The target is a bacterial PadR family transcriptional regulator: MLILSLVEDRARHGYEIGKLIEARSGGRLTFALPTLYPTLLRLENRGLIKGRWVEKAGERERCFYRLTPEGRRVLAEQRATWKAYIEAVNAVMEPTRA

The starting design is an 82-residue minibinder: SARLRRRLKREARRLFDEYAFAHRGSKEAPLLFFQAFPLFMLAIGPAEDEAEDDDDEGDPADDALDEALFREFQANLRRIAQ

A model of the two together, with the target as the first chain:
Amino acid sequence: MLILSLVEDRARHGYEIGKLIEARSGGRLTFALPTLYPTLLRLENRGLIKGRWVEKAGERERCFYRLTPEGRRVLAEQRATWKAYIEAVNAVMEPTRA
Amino acid sequence: SARLRRRLKREARRLFDEYAFAHRGSKEAPLLFFQAFPLFMLAIGPAEDEAEDDDDEGDPADDALDEALFREFQANLRRIAQ
């Protein structure tokens, strides 16, 4: 869900994805680069994201990932599942008013 | 391996549920918990409904990644709980 949402609007390279996860969680949520890059490869192999190598003059190639149509479908399903789960948890947390 | 992934997912779900209940009164902790668990589950992948495929014979790199992801999930939960 989090990775897919970060590339929903535009392509991002892997390092940027890791930095955004950390920044948007206020440093509370981290995704170490040695595990992030293999995870991105898994997501690409599953057809949820697509990597594109982009050359920049005088710099090394960077792989930018963007969401595929299948990835968009999976993201939408995960958002719905999360909403239902959060609603169920809130129902258990809230006292009944009789 | 599929068996390792199923075990790790079950343990992660149990830890997530424990932390969610323990911190249900905190506005910040539940938000971060809900983000950490989907990140882990996405990273491990859908799996393995019936992927008892012996063809997945000992890809140690896959198993090592799955274990590293679980350790990162545990560390994230610990950090959030502080």
């Amino acid at each position: 869900m989090l990775i897919l949402s970060l590339v929903e609007d535009r392509a991002r390279h892997g390092y940027e994805i890791g930095k955004l996860i950390e920044a948007r969680s206020g440093g509370r949520l981290t995704f170490a680069l040695p595990t992030l890059y293999p995870t991105l490869l898994r997501l690409e192999n599953r057809g949820l994201i697509k990597g594109r190598w982009v050359e920049k003059a005088g710099e090394r190639e960077r792989c930018f990932y963007r969401l595929t149509p299948e990835g968009r479908r999976v993201l939408a399903e995960q958002r719905a599942t999360w909403k239902a789960y959060i609603e169920a948890v809130n129902a258990v947390m809230e006292p009944t008013r009789a | 391996s599929a068996r390792l992934r199923r075990r790790l997912k079950r343990e992660a779900r149990r830890l997530f549920d424990e932390y969610a209940f323990a911190h249900r009164g905190s506005k910040e902790a539940p938000l971060l918990f809900f983000q950490a668990f989907p990140l882990f589950m996405l990273a491990i992948g859908p799996a393995e409904d019936e992927a008892e495929d012996d063809d997945d014979e000992g890809d140690p790199a896959d198993d090592a990644l799955d274990e590293a992801l679980f350790r990162e999930f545990q560390a994230n939960l610990r950090r959030i709980a502080q």

The site is largely helical. The binder's first two helices meet a hydrophobic stretch that includes the target's W82 and Y85, and its second helix continues past the target's I3, L4 and L43. Its third helix runs from the target's R42 to the loop holding the target's R28, L29, T30 and F31. Every structure and binding outcome here comes from computation, not experiment.

Each mutant is built on, and compared with, the best design so far, called the reference. Edits always refer to binder residues.

The A68T mutant's predicted grip on the target is looser than before. In the third helix, A68 only grazes the target's T35. A branched threonine may suit this helical position less well, but the mutant has no reliable pose to show it.

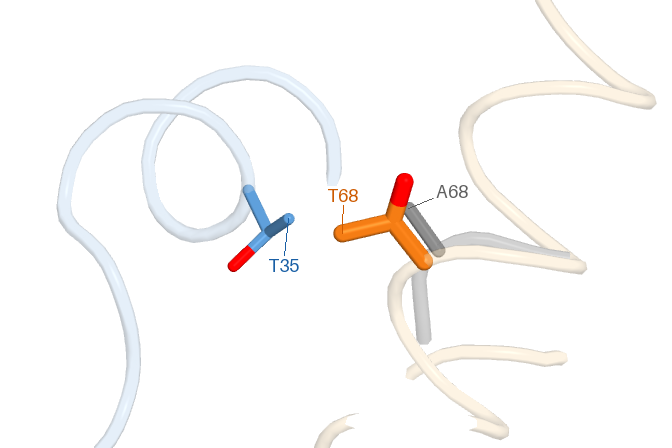
A68T beside the target's T35, with the old side chain gray, the new one orange and target residues blue. Throughout, dashed lines are the polar contacts of just the one model drawn; the text follows the consensus of the predictions, so the two can differ.

The predicted effect of L42I/A43G is that binding gets weaker. In the second helix, L42 rests against the target's L4 and L43, and A43 against the target's T39. Reshaping one side chain and removing its neighbour could spoil that fit, though the mutant's placement is uncertain and neither edit can be singled out.

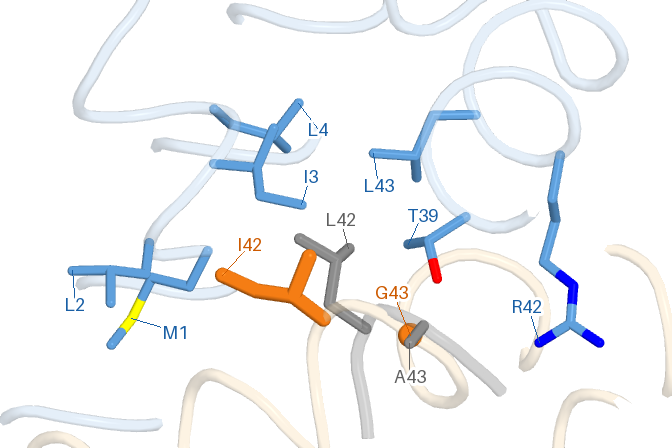
L42I/A43G with the target's L4, T39, R42 and L43.

Modelled binding with F33L improves. Neither side chain makes a lasting target contact from this second-helix position, and hydrogen bonds to the target's Y85 and R46 disappear elsewhere, so the contacts do not explain the gain. F33L joins the reference.

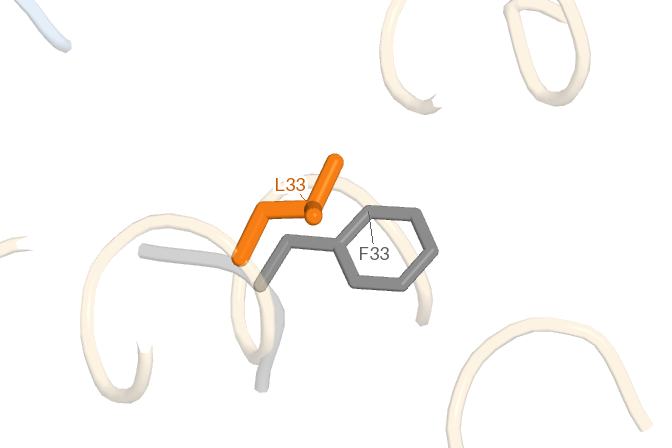
F33L, with no target residue near enough to draw.

In the Q35V mutant, the predicted interaction is greatly weakened. Q35, in the second helix, lies against the target's L29. Valine is shorter and less comfortable in a helix, and either could matter, but no dependable pose emerges.

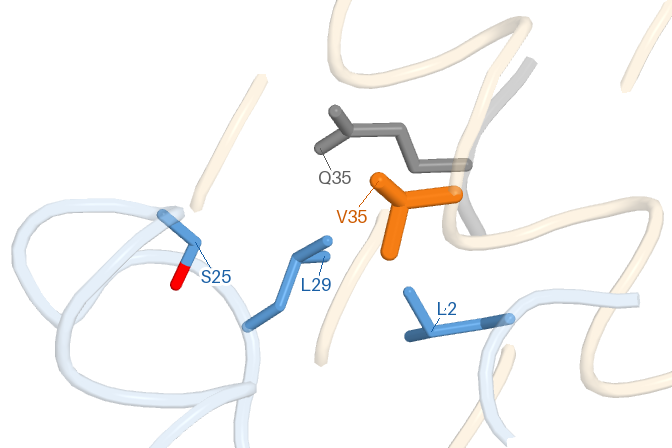
Q35V with the target's L2, S25 and L29.

The K27P/Q35Y mutant's computed grip is looser. The loop residue K27 merely brushes the target's E94, and Q35 is again replaced at the target's L29, this time by a bulky ring. With an unresolved pose and paired edits, the cause stays open.

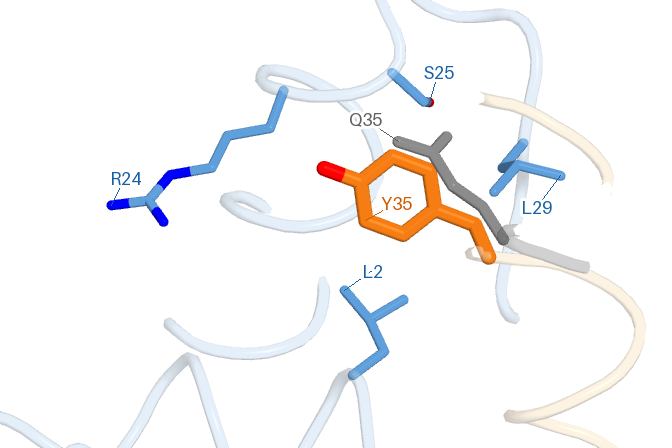
Q35Y with the target's L2, R24, S25 and L29.

The expected effect of S26N/D62E is stronger binding. Loop position 26 goes from skimming the target's E94 to no stable contact. In the third helix, E62 keeps the salt bridge to the target's R42, though D62's backbone hydrogen bond to it is absent here. The longer acid may reach the arginine more easily, but the credit cannot be divided. Both edits enter the reference.

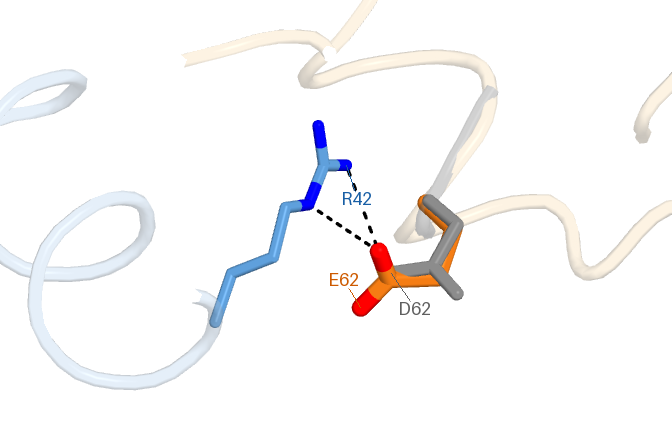
D62E with the target's R42.

Predicted binding with G45D/N76F worsens sharply. The loop residue G45 sits at the fringe of the target's R46. In the third helix, N76 touches the target's L29 and hydrogen-bonds to the backbone of the target's T30, which a phenylalanine side chain cannot do. Losing glycine's flexibility could also hurt, and there is no trustworthy pose to decide.

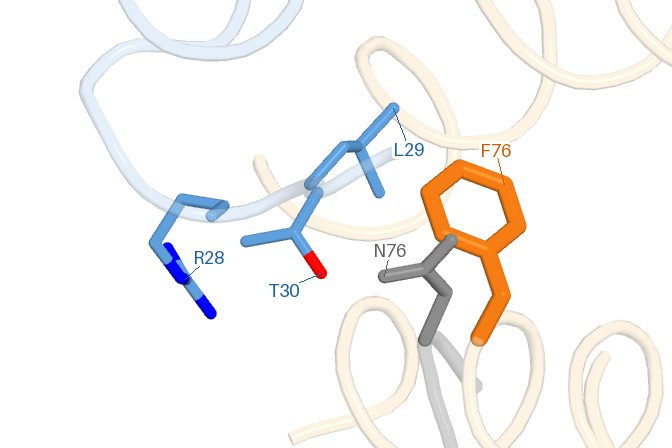
N76F, laid onto the earlier design's pose, with the target's R28, L29 and T30.

In the F34Y/L39V mutant, the modelled interaction is weakened. Both edits are in the second helix. F34 nestles among the target's W82, Y85, I86 and V89, whereas Y34 keeps only W82 and I86 and loses a backbone hydrogen bond to the target's M1. V39 still reaches the target's F31, but no longer its I3 or I21. Thinner hydrophobic packing at either position is a plausible cause.

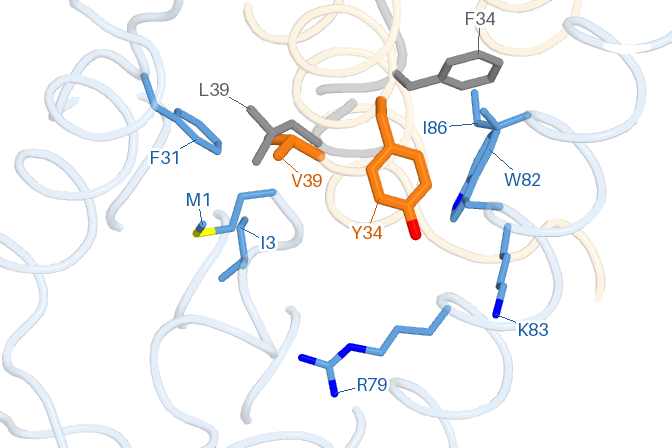
F34Y/L39V with the target's I3, F31, W82 and I86.

The F34P mutant's predicted grip is far looser. Proline removes the ring that lies against the target's W82 and Y85, and it cannot donate a backbone hydrogen bond, so it probably disturbs the helix too. The mutant cannot be placed with confidence.

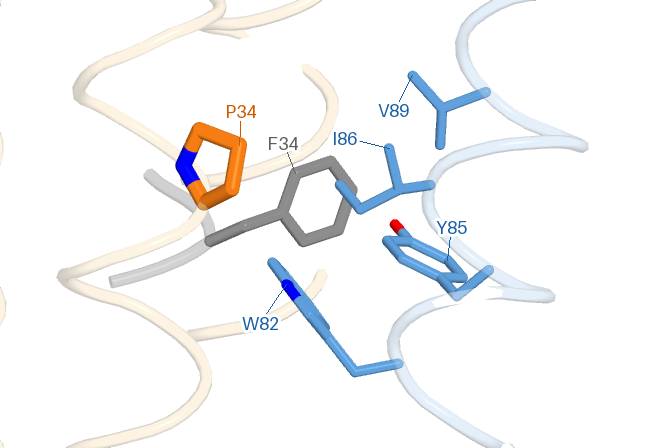
F34P with the target's W82, Y85, I86 and V89.

The predicted effect of P46A is weaker binding. In the loop after the second helix, P46 leans on the target's R46. Alanine contacts the target's R42 instead, and the binder's I44 loses its backbone hydrogen bond to that arginine. Proline's rigidity may help hold this loop in position.

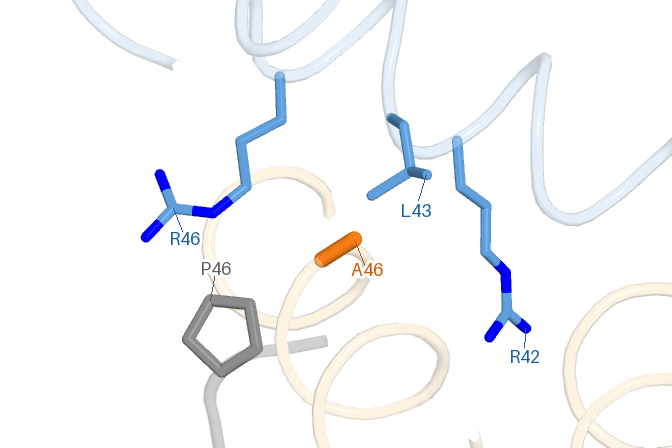
P46A, with the old binder laid onto the new pose, near the target's R42, L43 and R46.

Computed binding with P38H improves greatly. The binder's P38 touches the target's W82, while histidine has no consistent contact. Nearby, the binder's P30 gains packing and a backbone hydrogen bond with the target's Y85, and the binder's L31 meets the target's W82, although F34 lets go of the target's I86 and V89. Removing a proline from within the second helix may let it settle differently against the target. P38H is carried into the reference.

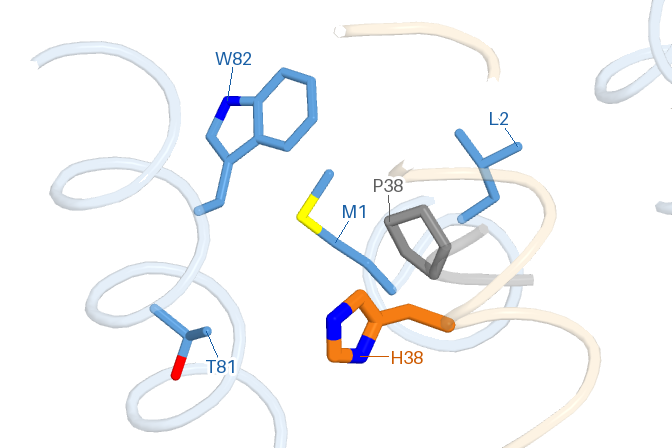
P38H with the target's M1, L2, T81 and W82.

In the F34Y/L65A mutant, the predicted interaction is weakened. Y34 keeps the target's W82 and Y85 but loses its T81. In the third helix, L65 covers the target's T35, P38 and R42, whereas alanine hardly reaches R42. That lost coverage may matter, but tyrosine could share the blame.

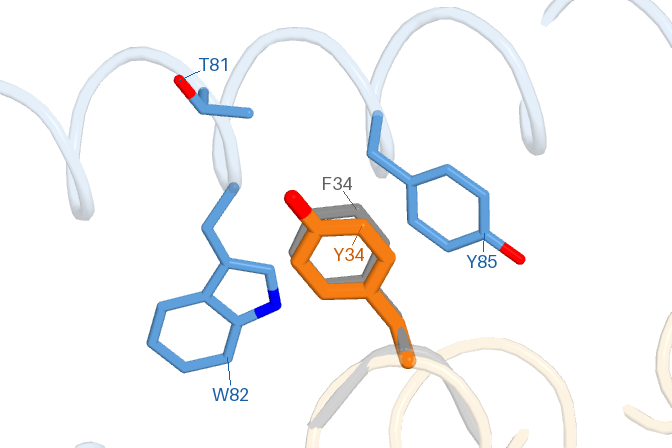
F34Y with the target's T81, W82 and Y85.

The I44V mutant's expected grip is no tighter or looser than before. Ending the second helix, I44 only grazes the target's R42, and V44 makes a backbone hydrogen bond to the target's R46. Such a bond needs no particular side chain, which may explain the tolerance. The reference keeps I44.

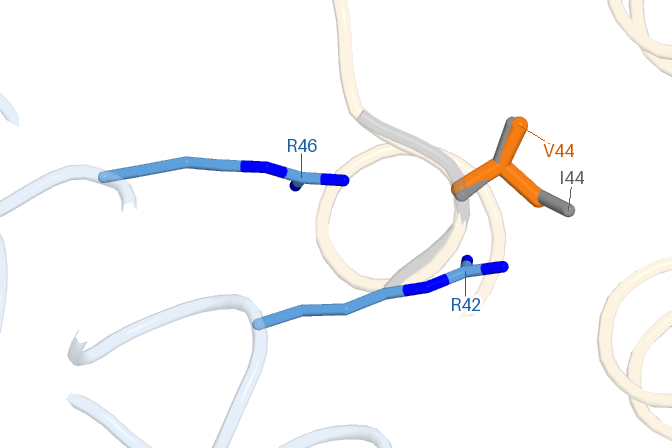
I44V with the target's R42 and R46.

With A29K, predicted binding gets neither stronger nor weaker. Near the start of the second helix, neither alanine nor lysine engages the target consistently, so the new charge apparently finds no partner. The edit is not kept.

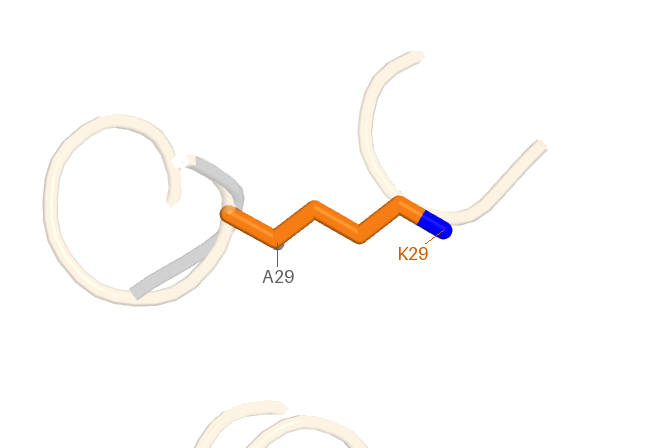
A29K, with no target residue within drawing range.

Modelled binding with G25Y/L32T holds. The loop residue G25 skims the target's M93, and tyrosine settles on the target's V92. In the second helix, L32 gives up its packing on the target's R28, and threonine scarcely reaches the target's L29. Gain and loss may cancel, or both may be minor. The reference is unchanged.

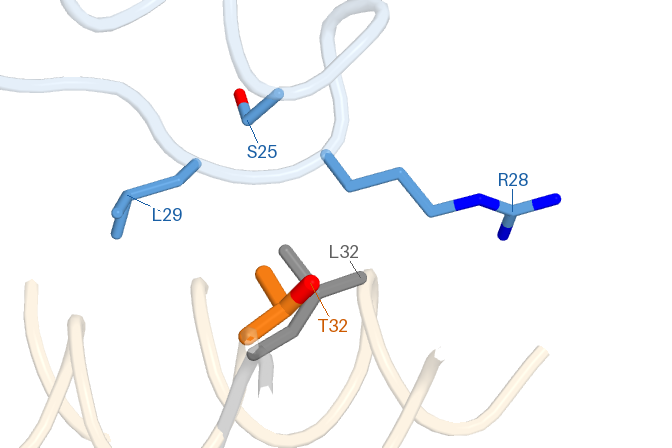
L32T with the target's S25, R28 and L29.

In the D66Y mutant, the computed interaction is much weakened. D66, in the third helix, forms a salt bridge with the target's R42. Tyrosine touches and hydrogen-bonds to that arginine but carries no charge, and the binder's L65 loses contact with it. A neutral ring seems a poor substitute for the compact acid.

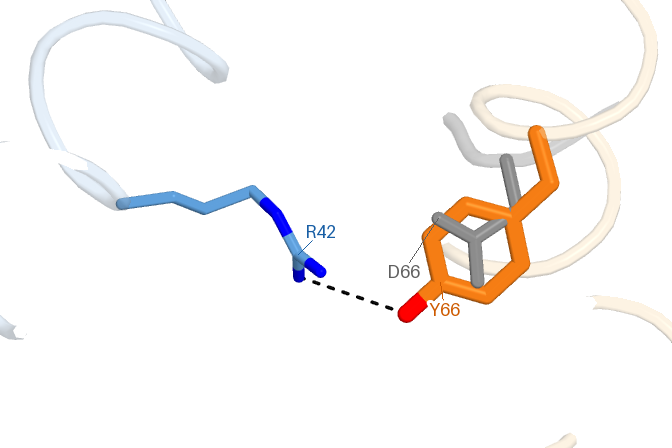
D66Y with the target's R42.

The L42A/D66E mutant's predicted grip is far looser. A42 keeps the backbone hydrogen bond to the target's R46 but loses leucine's packing on the target's L4 and L43. E66 preserves the salt bridge to the target's R42, yet the binder's L65 again parts from that arginine. Either the vacated hydrophobic space or the longer side chain at 66 could be responsible.

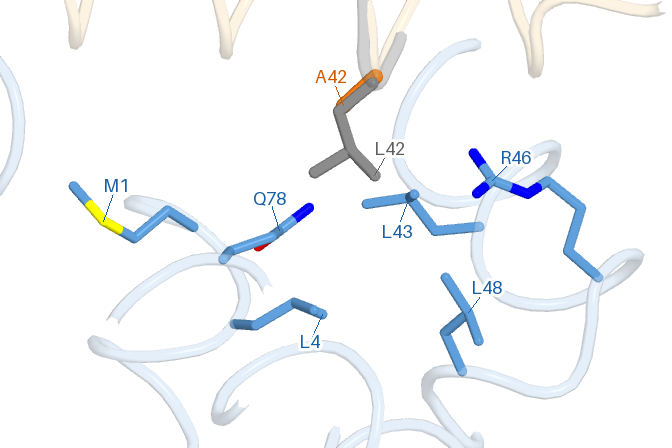
L42A with the target's L4, L43, R46 and L48.

The expected effect of N76R is much weaker binding. Like asparagine, arginine touches the target's L29 and hydrogen-bonds to the backbone of the target's T30, so local contacts do not explain the drop. The binder's L39 does lose the target's F31, suggesting that the larger residue shifts the fit.

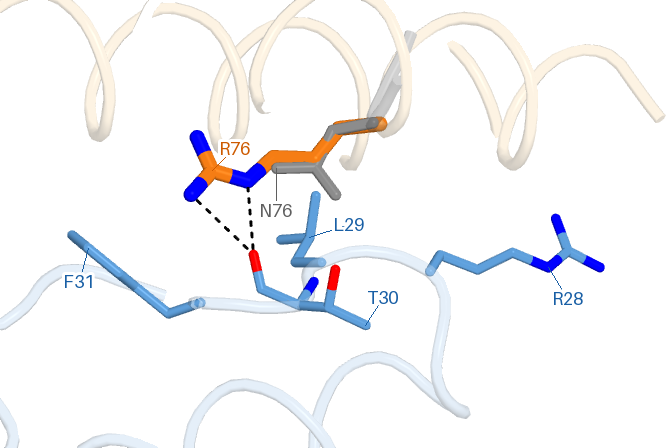
N76R with the target's R28, L29, T30 and F31.

Predicted binding with A43L worsens greatly. Leucine retains alanine's packing on the target's T39 and backbone hydrogen bond to the target's R42, and also reaches the target's F31 and L43. More contact need not mean a better fit, and the extra bulk may crowd a space suited to a methyl group.

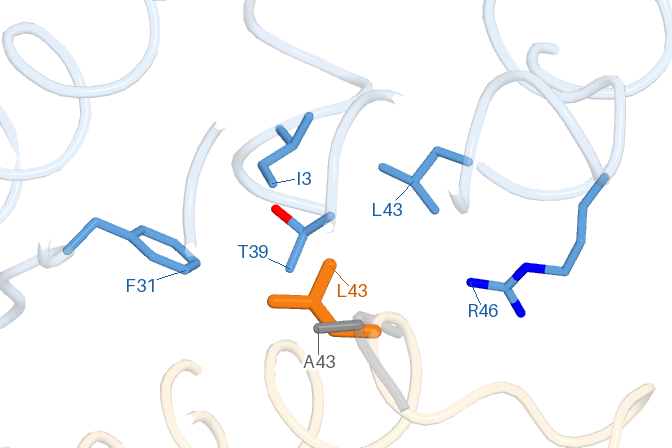
A43L with the target's I3, F31, T39, L43 and R46.

The best design overall carries S26N/F33L/P38H/D62E. It has a confidently modelled interface and is predicted to bind far better than the start: SARLRRRLKREARRLFDEYAFAHRGNKEAPLLLFQAFHLFMLAIGPAEDEAEDDDDEGDPAEDALDEALFREFQANLRRIAQ

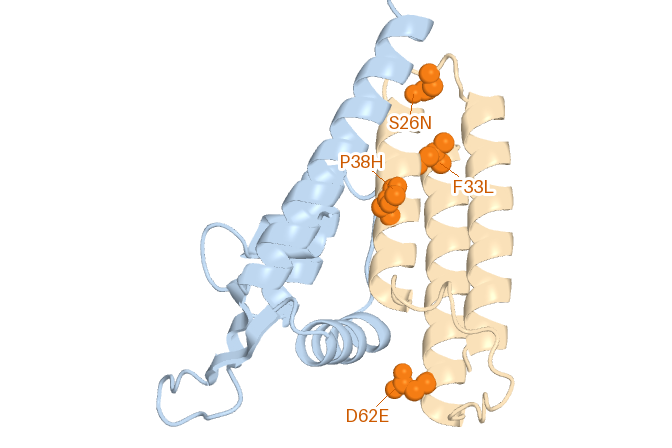
The final complex, with the target pale blue, the binder pale orange and side chains that differ from the start as orange spheres.

Against this target, the predictions favor a closely fitted hydrophobic second helix. It places F34 on the target's W82 and Y85, supported by the binder's P30, L31 and Q35. Further along, the binder's L39 meets the target's I3 and F31, its L42 meets the target's L4 and L43, and a small alanine at 43 faces the target's T39. The binder is predicted to do better with histidine than proline at 38 and leucine than phenylalanine at 33, apparently for indirect reasons, while proline suits its loop at 46.

On the third helix, the predictions favor acids at 62 and 66 facing the target's R42, leucine at 65 between them, alanine at 68, and a compact, polar asparagine at 76 for the backbone of the target's T30. The evidence for the binder's positions 39, 42, 62 and 65 comes only from paired edits. The changes to avoid most are proline at binder position 34, valine at 35, loss of the acid at 66, and added bulk at 43 or 76, even where the larger residue keeps or extends its contacts.